Client: The target is a bacterial UPF0033 domain-containing protein: MKEAKTDYTIDYFLNLEGEPCPFPAMKTVDAYDDMKDGEVIEIISDCPQSINNIPVDAKNRHHEILLVEQNGPTFRYVIRK
The starting nanobody, numbered sequentially along its chain: QVQLQESGGGLVQAGGSLRLSCAVSGIPSGSYTAYWYRQAPGKQRELVAIIDRAGGLTYADSAKGRFTISRDNTKNTVYLQMDNLKPEDTAVYYCNAIGLAQNYWGQGTQVTVSS

Predicted complex (target, then binder):
């Protein structure tokens, strides 16, 4: 059985709800400095700009995007460093 | 267990100065980025200043030239020196940190600037 990309454990939770744009993206990048390669972080944001920043910042840093999900005004990102 | 505890707020006359302190426990000095935010009644919370893990400083336009963020690594305490205070600086000031891949907030300290 091949391993699926959705088969992961969340190591960190970064709750950035209520934070004005563009700080969720900035704080997410800062949080990567606390992580080891291969660790997984879940980020929650209600800043609309985060959908254009968090995934791009992750790709530019060669981090793996495991999930991008929107539920109304709330965005959920799961990223492996 | 991480804790951010603000102090130093109060009532001050316009033109005066205050120094806010944020005592940080549970995260080593230099292992977090610290922020000061403020929120005035009826307004959105806004950034005031940032001190990053390497000591780099960023200020909002409203704070430039009047406010100074700093960190005492020995006491693991972040400061906001506020000079030439104006009535529009009246707000609750919040200490905030990103460390251990987590987002931590203090409870806030009230600053009231009278004319």
């Amino acid at each position: 059985m091949k391993e699926a990309k959705t088969d992961y454990t969340i190591d960190y939770f970064l709750n950035l709800e209520g934070e004005p744009c563009p700080f969720p993206a900035m704080k997410t990048v800062d949080a990567y400095d606390d992580m080891k390669d291969g660790e997984v972080i879940e980020i929650i944001s209600d800043c609309p700009q985060s959908i254009n920043n968090i995934p791009v910042d992750a790709k530019n840093r060669h981090h793996e995007i495991l999930l991008v999900e929107q539920n109304g005004p709330t965005f959920r990102y799961v990223i492996r460093k | 267990q991480v804790q951010l505890q603000e102090s130093g707020g109060g009532l001050v006359q316009a033109g005066g100065s205050l120094r806010l302190s944020c005592a940080v426990s549970g995260i080593p000095s230099g292992s977090y980025t610290a922020y000061w935010y403020r929120q005035a009644p009826g307004k959105q919370r806004e950034l005031v200043a940032i001190i990053d893990r390497a000591g780099g400083l960023t200020y909002a336009d409203s704070a430039k030239g009047r406010f100074t963020i700093s960190r005492d690594n020995t006491k693991n305490t972040v400061y906001l020196q506020m000079d030439n205070l104006k009535p529009e600086d009246t707000a609750v000031y919040y200490c905030n940190a990103i460390g251990l891949a987590q987002n931590y907030w203090g409870q806030g300290t009230q600053v009231t600037v009278s004319s």

Consultant: All structures and binding effects here are predictions from modelled interfaces, not measurements.

Client: The binder's Ala101, in CDR3, rests against target Tyr12, and its backbone hydrogen-bonds to target Asp34. Does Ala101→Pro strengthen binding?

Consultant: No, predicted binding gets much weaker, and no reliable pose emerges. Proline lacks a backbone NH and restricts the loop, probably disrupting that hydrogen bond.

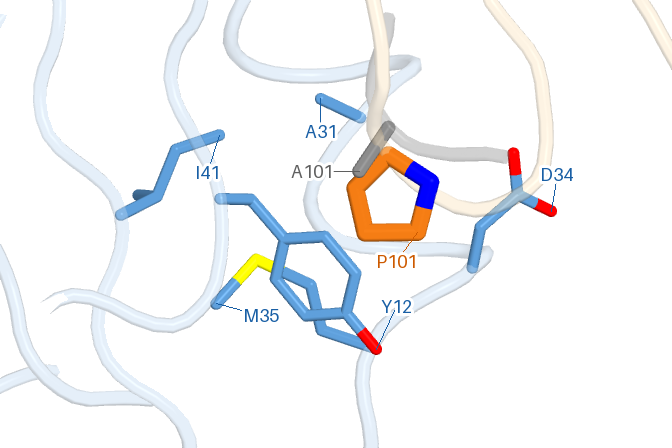
Ala101→Pro near target Tyr12 and Asp34, with the old side chain gray, the new one orange and target residues blue. Dashes in these pictures mark polar contacts in a single prediction; the text goes by what most predictions agree on, which may be fewer bonds.

Client: CDR3's Asn103 touches target Leu16 and hydrogen-bonds to Glu19 and the Asn15 backbone. Ala101→Lys with Asn103→Asp: good idea or bad?

Consultant: Bad; predicted affinity plummets, with no dependable pose. Lysine may be too large, or aspartate may repel target Glu19.

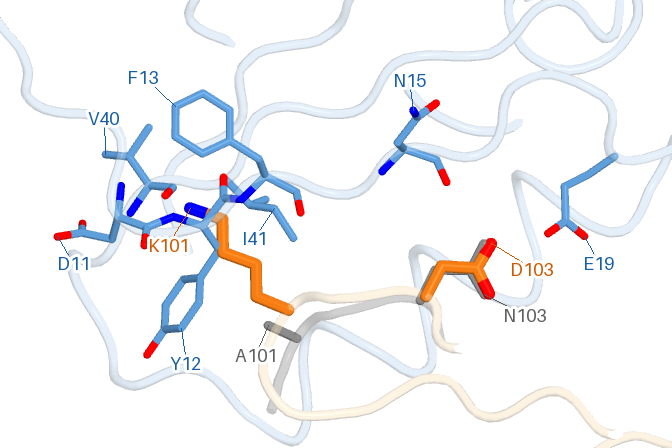
Ala101→Lys and Asn103→Asp laid onto the earlier pose, near target Tyr12, Asn15 and Glu19.

Client: In CDR3, Asn96 hydrogen-bonds to target Lys27, and Gly99 grazes target Asp34. With Asn96→Asp and Gly99→Asp, is binding stronger or weaker?

Consultant: Far weaker in the prediction, and the placement is uncertain. Asp96 could suit the lysine, but Asp99 puts bulk and negative charge near an acid. Their effects can't be separated.

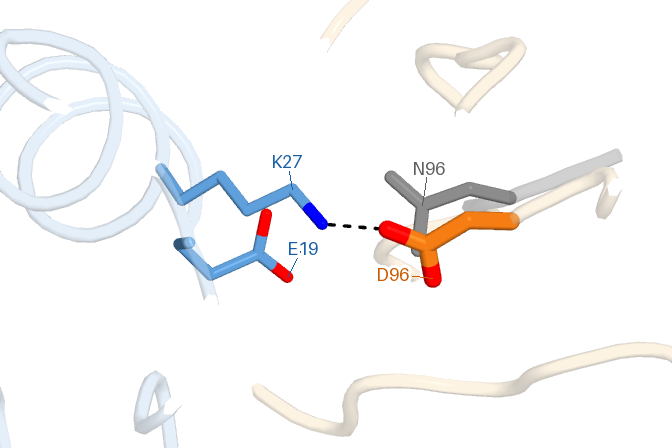
Asn96→Asp near target Glu19 and Lys27.

Client: CDR3's Gln102 hydrogen-bonds to the backbone of target Phe13. How does Gln102→Lys look?

Consultant: Poor; predicted binding deteriorates. Lysine only skims target Phe13 and Leu14, suggesting that glutamine's amide better suits this exposed strand backbone.

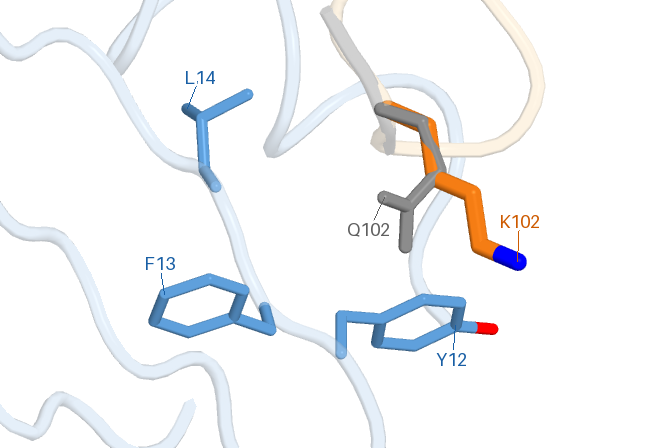
Gln102→Lys beside target Tyr12, Phe13 and Leu14.

Client: CDR1's Ser31 brushes target Asp34, and CDR2's Ile50 brushes target Met26. Do Ser31→Tyr and Ile50→Arg strengthen binding?

Consultant: No, predicted binding stays about the same. Tyr31 remains peripheral, while Arg50 lies against target Met26 and salt-bridges Asp30. The binder's Arg53 loses its own bridge to Asp30, so gains and losses may cancel. The starting design stays.

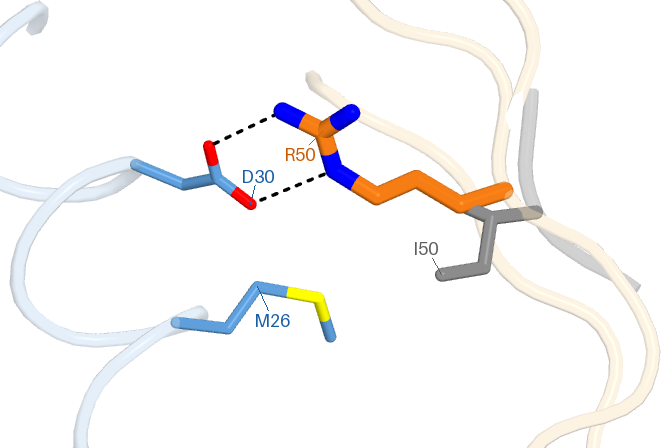
Ile50→Arg with target Met26 and Asp30.

Client: Arg53, in CDR2, salt-bridges target Asp30 and Asp34 and hydrogen-bonds to the Asp30 backbone. Ile50→Met with Arg53→Asn: good or bad?

Consultant: Bad; predicted binding drops steeply, without a convincing pose. Removing a positive charge from this acidic patch is the likely cause, though methionine may contribute.

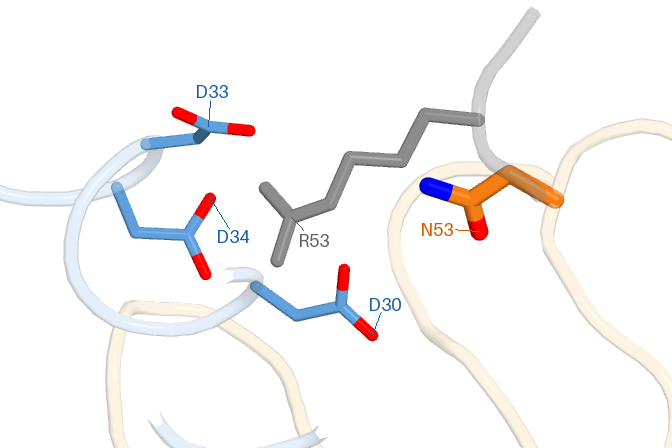
Arg53→Asn near target Asp30, Asp33 and Asp34.

Client: CDR1's Thr33 hydrogen-bonds to target Asp30. Stronger or weaker with Thr33→Arg?

Consultant: Much weaker, the prediction says. Arg33 salt-bridges target Asp30 and Asp33, but the binder's Tyr37 loses its hydrogen bond to target Lys27, and Arg53 loses its bond to the Asp30 backbone. The long side chain seems to unsettle the fit.

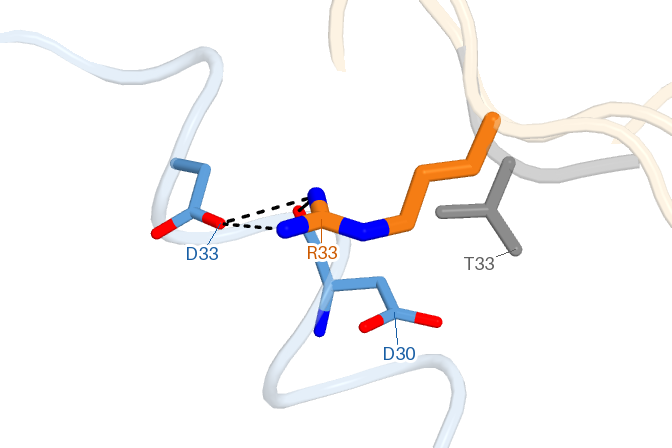
Thr33→Arg with target Asp30 and Asp33.

Client: CDR1's Tyr35 leans on target Lys27. How does Tyr35→Phe look alongside Arg53→Gly, at the residue bridging those aspartates?

Consultant: Very poor; predicted binding collapses, and no pose is trustworthy. Suspicion again falls on losing Arg53, although neither substitution is tested alone.

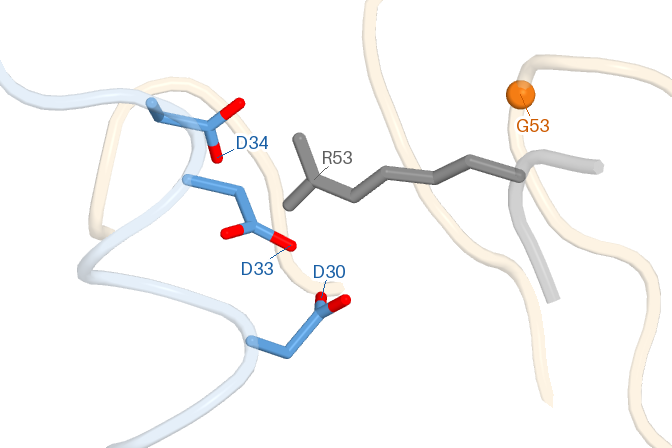
Arg53→Gly near target Asp30, Asp33 and Asp34.

Client: Back to Asn96, by target Lys27, and Asn103, by target Asn15, Leu16 and Glu19. Do Asn96→Glu and Asn103→Leu strengthen binding?

Consultant: Yes, they strengthen predicted binding. Glu96 salt-bridges target Lys27, despite sitting near the like-charged Glu19. Leu103 gives up the hydrogen bonds and nestles against Glu19, which also gains a salt bridge from the binder's framework Arg45. Better charge pairing may explain it, but neither substitution earns sole credit. Both carry forward in the best design so far.

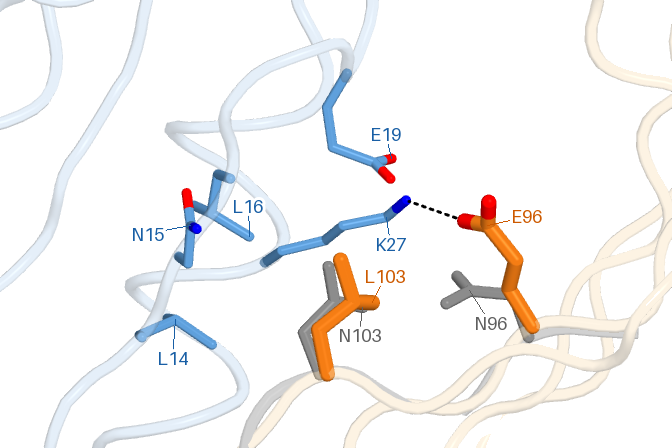
Asn96→Glu and Asn103→Leu near target Leu16, Glu19 and Lys27.

Client: Gly99 still just grazes target Asp34. Gly99→Arg: good or bad?

Consultant: Bad; predicted affinity falls sharply, with no credible pose. Variants with either charge here fare poorly, so the loop may need glycine's smallness or flexibility.

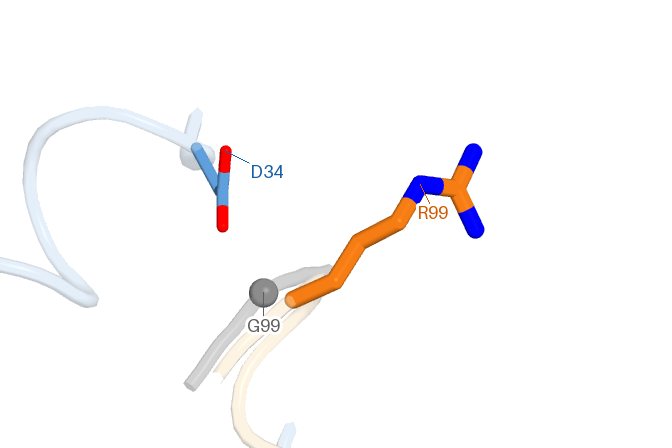
Gly99→Arg near target Asp34.

Client: Ser31 has little contact with target Asp34. Stronger or weaker with Ser31→Asp?

Consultant: Neither; about equal in the prediction. Aspartate stays just as peripheral, probably too distant for its charge to matter. Ser31 stays.

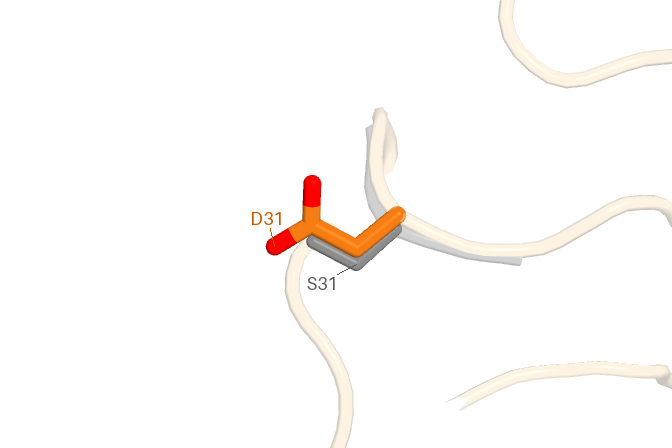
Ser31→Asp, with no target residue close enough to draw.

Client: How does Tyr35→Thr look, replacing the ring against target Lys27?

Consultant: Unremarkable, with predicted binding essentially unchanged. Threonine hydrogen-bonds to Lys27, and the binder's Ile50 and Thr58 meet target Phe23, while Arg45 loses its salt bridge. These shifts apparently balance, and Tyr35 stays.

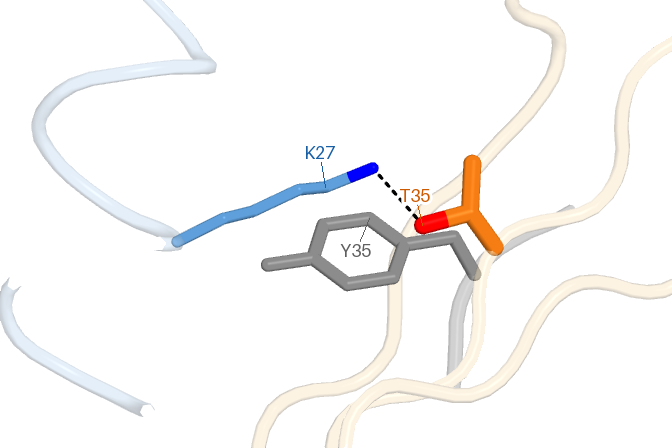
Tyr35→Thr beside target Lys27.

Client: Does Thr33→Ala, removing the hydroxyl bonded to target Asp30, strengthen binding?

Consultant: No, computed binding stays about level. Alanine hardly reaches Asp30, so that hydrogen bond looks dispensable. The substitution isn't kept.

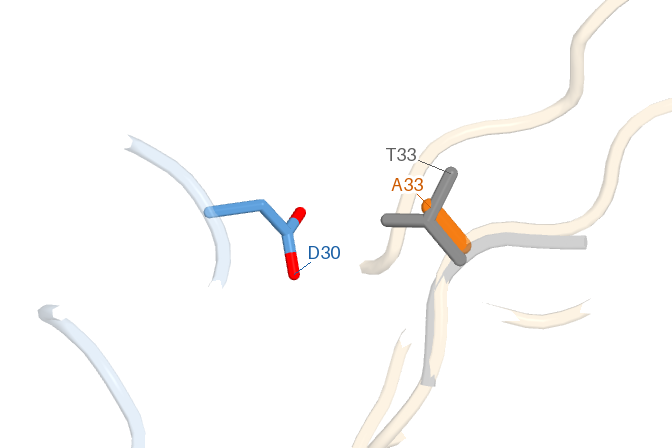
Thr33→Ala beside target Asp30.

Client: And Thr33→Ile, at that same contact: good or bad?

Consultant: Bad; predicted binding drops heavily. Isoleucine presses against target Asp30, which gains a hydrogen bond from the binder's Tyr35 but loses its salt bridge with Arg53. With alanine tolerated and arginine not, this position appears to need something small.

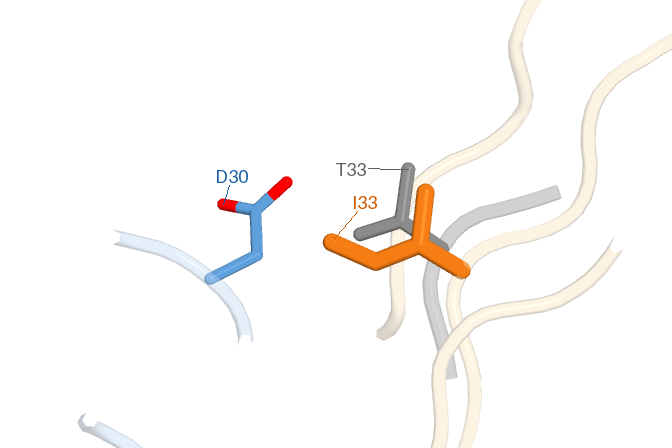
Thr33→Ile beside target Asp30.

Client: CDR3's Ile98 sits against target Leu14, Lys27 and Asp30. Stronger or weaker with Ile98→Arg?

Consultant: Far weaker as modelled, with no reliable placement. Arginine would likely bury a long, charged side chain beside the target's lysine, where a compact hydrophobic one fits.

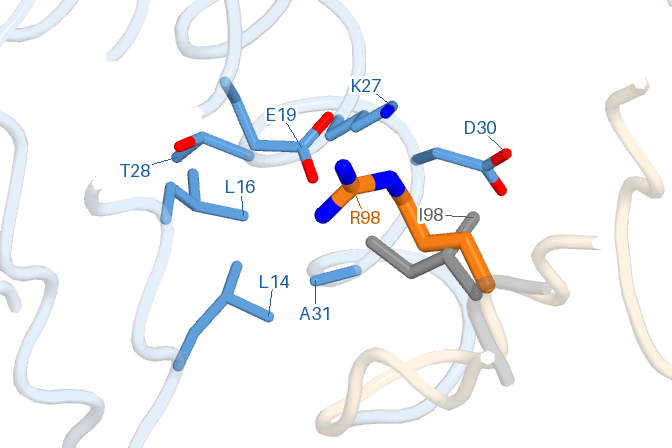
Ile98→Arg laid onto the earlier pose, near target Leu14, Lys27 and Asp30.

Client: CDR3's Leu100 hydrogen-bonds to target Asp34 through its backbone. How does Leu100→Asp look?

Consultant: Poor; predicted binding declines. The backbone bond survives, but the new carboxylate sits close to Asp34 and probably repels it.

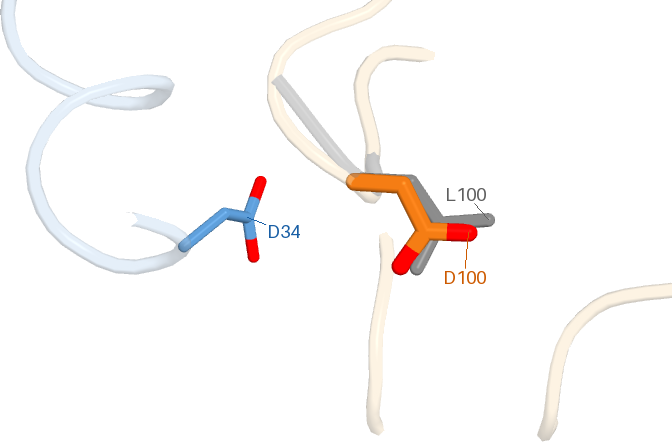
Leu100→Asp beside target Asp34.

Client: Both Leu100 and Ala101 offer their backbones to target Asp34, and Ala101 also touches Tyr12. Do Leu100→His and Ala101→Met strengthen binding?

Consultant: No, predicted binding gets much weaker. His100 keeps its bond. Met101 contacts target Tyr12, Ala31, Asp34 and Met35 but loses its backbone bond. Crowding would fit the other results at 101, though histidine may share responsibility.

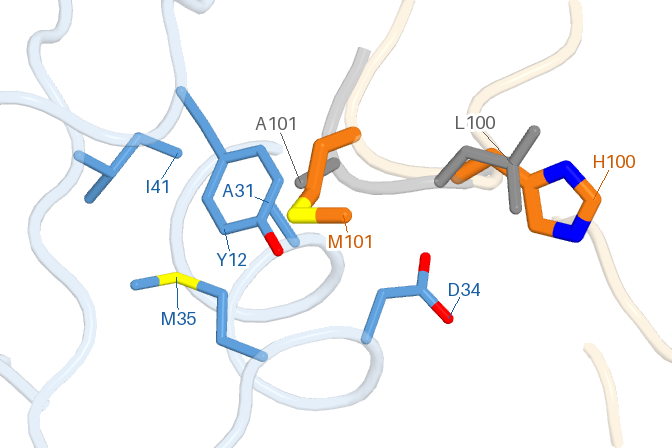
Leu100→His and Ala101→Met near target Tyr12, Ala31, Asp34 and Met35.

Client: In the best design so far, Gln102 only skims target Phe13 and Leu14, as Gly99 does Asp34. Gly99→Ala with Gln102→Phe: good or bad?

Consultant: Bad; predicted affinity drops sharply. The contacts stay faint and don't explain it. Losing glycine's backbone freedom is one possibility, but the pair leaves that unproven.

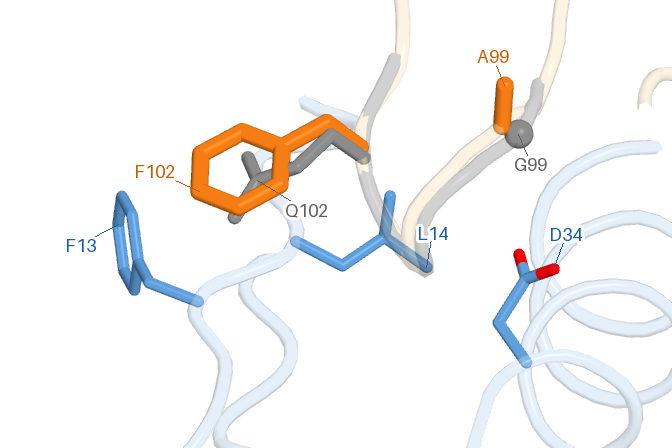
Gly99→Ala and Gln102→Phe near target Phe13, Leu14 and Asp34.

Client: Tyr35 still lies against target Lys27. Stronger or weaker with Tyr35→Trp?

Consultant: Stronger, by prediction. Tryptophan spans target Phe23, Met26 and Lys27. Since threonine matches tyrosine here, the gain probably comes from the broader ring covering hydrophobic helix surface that tyrosine misses. This substitution is kept.

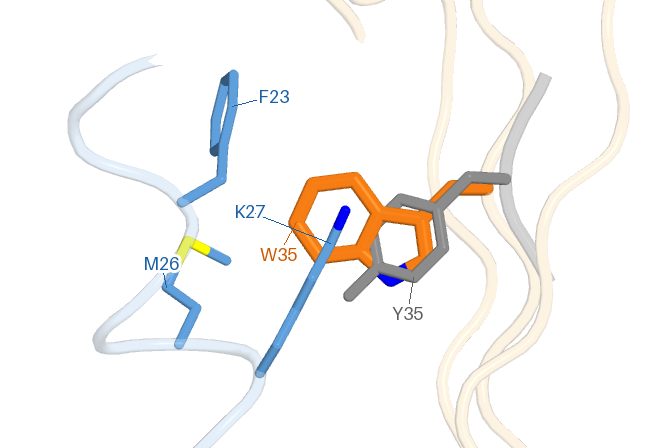
Tyr35→Trp with target Phe23, Met26 and Lys27.

Client: Which design comes out best overall?

Consultant: The one carrying Tyr35→Trp, Asn96→Glu and Asn103→Leu. It is predicted to bind better than the start, with moderate confidence in the modelled interface.
Its sequence is: QVQLQESGGGLVQAGGSLRLSCAVSGIPSGSYTAWWYRQAPGKQRELVAIIDRAGGLTYADSAKGRFTISRDNTKNTVYLQMDNLKPEDTAVYYCEAIGLAQLYWGQGTQVTVSS

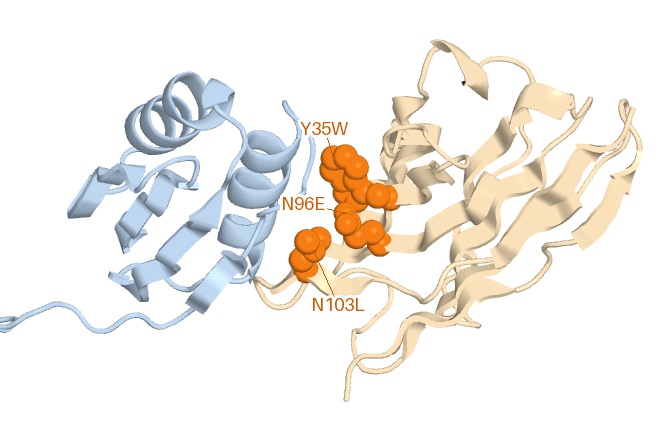
The final complex, with the target pale blue, the binder pale orange and side chains differing from the start as orange spheres.

Client: What does this target want from a binder?

Consultant: The predictions favor hydrophobic cover for its helix, with charged partners nearby. The binder's Trp35, Tyr37 and Leu47 gather around target Phe23, and Ile98 fits among target Leu14, Lys27 and Asp30. The binder's Arg53 pairs with target Asp30 and Asp34, Glu96 with target Lys27, and Arg45 with target Glu19, which Leu103 also touches.

They also favor preserving the CDR3 tip: glycine at 99, alanine at 101, the backbones of 100 and 101 bonded to target Asp34, and Gln102 facing the target's strand. Position 31 appears tolerant. They weigh against bulk at 33 or 101, arginine at 98 or 99, an acid at 100 and losing Arg53. Extra contacts offer little predicted benefit when they displace existing ones.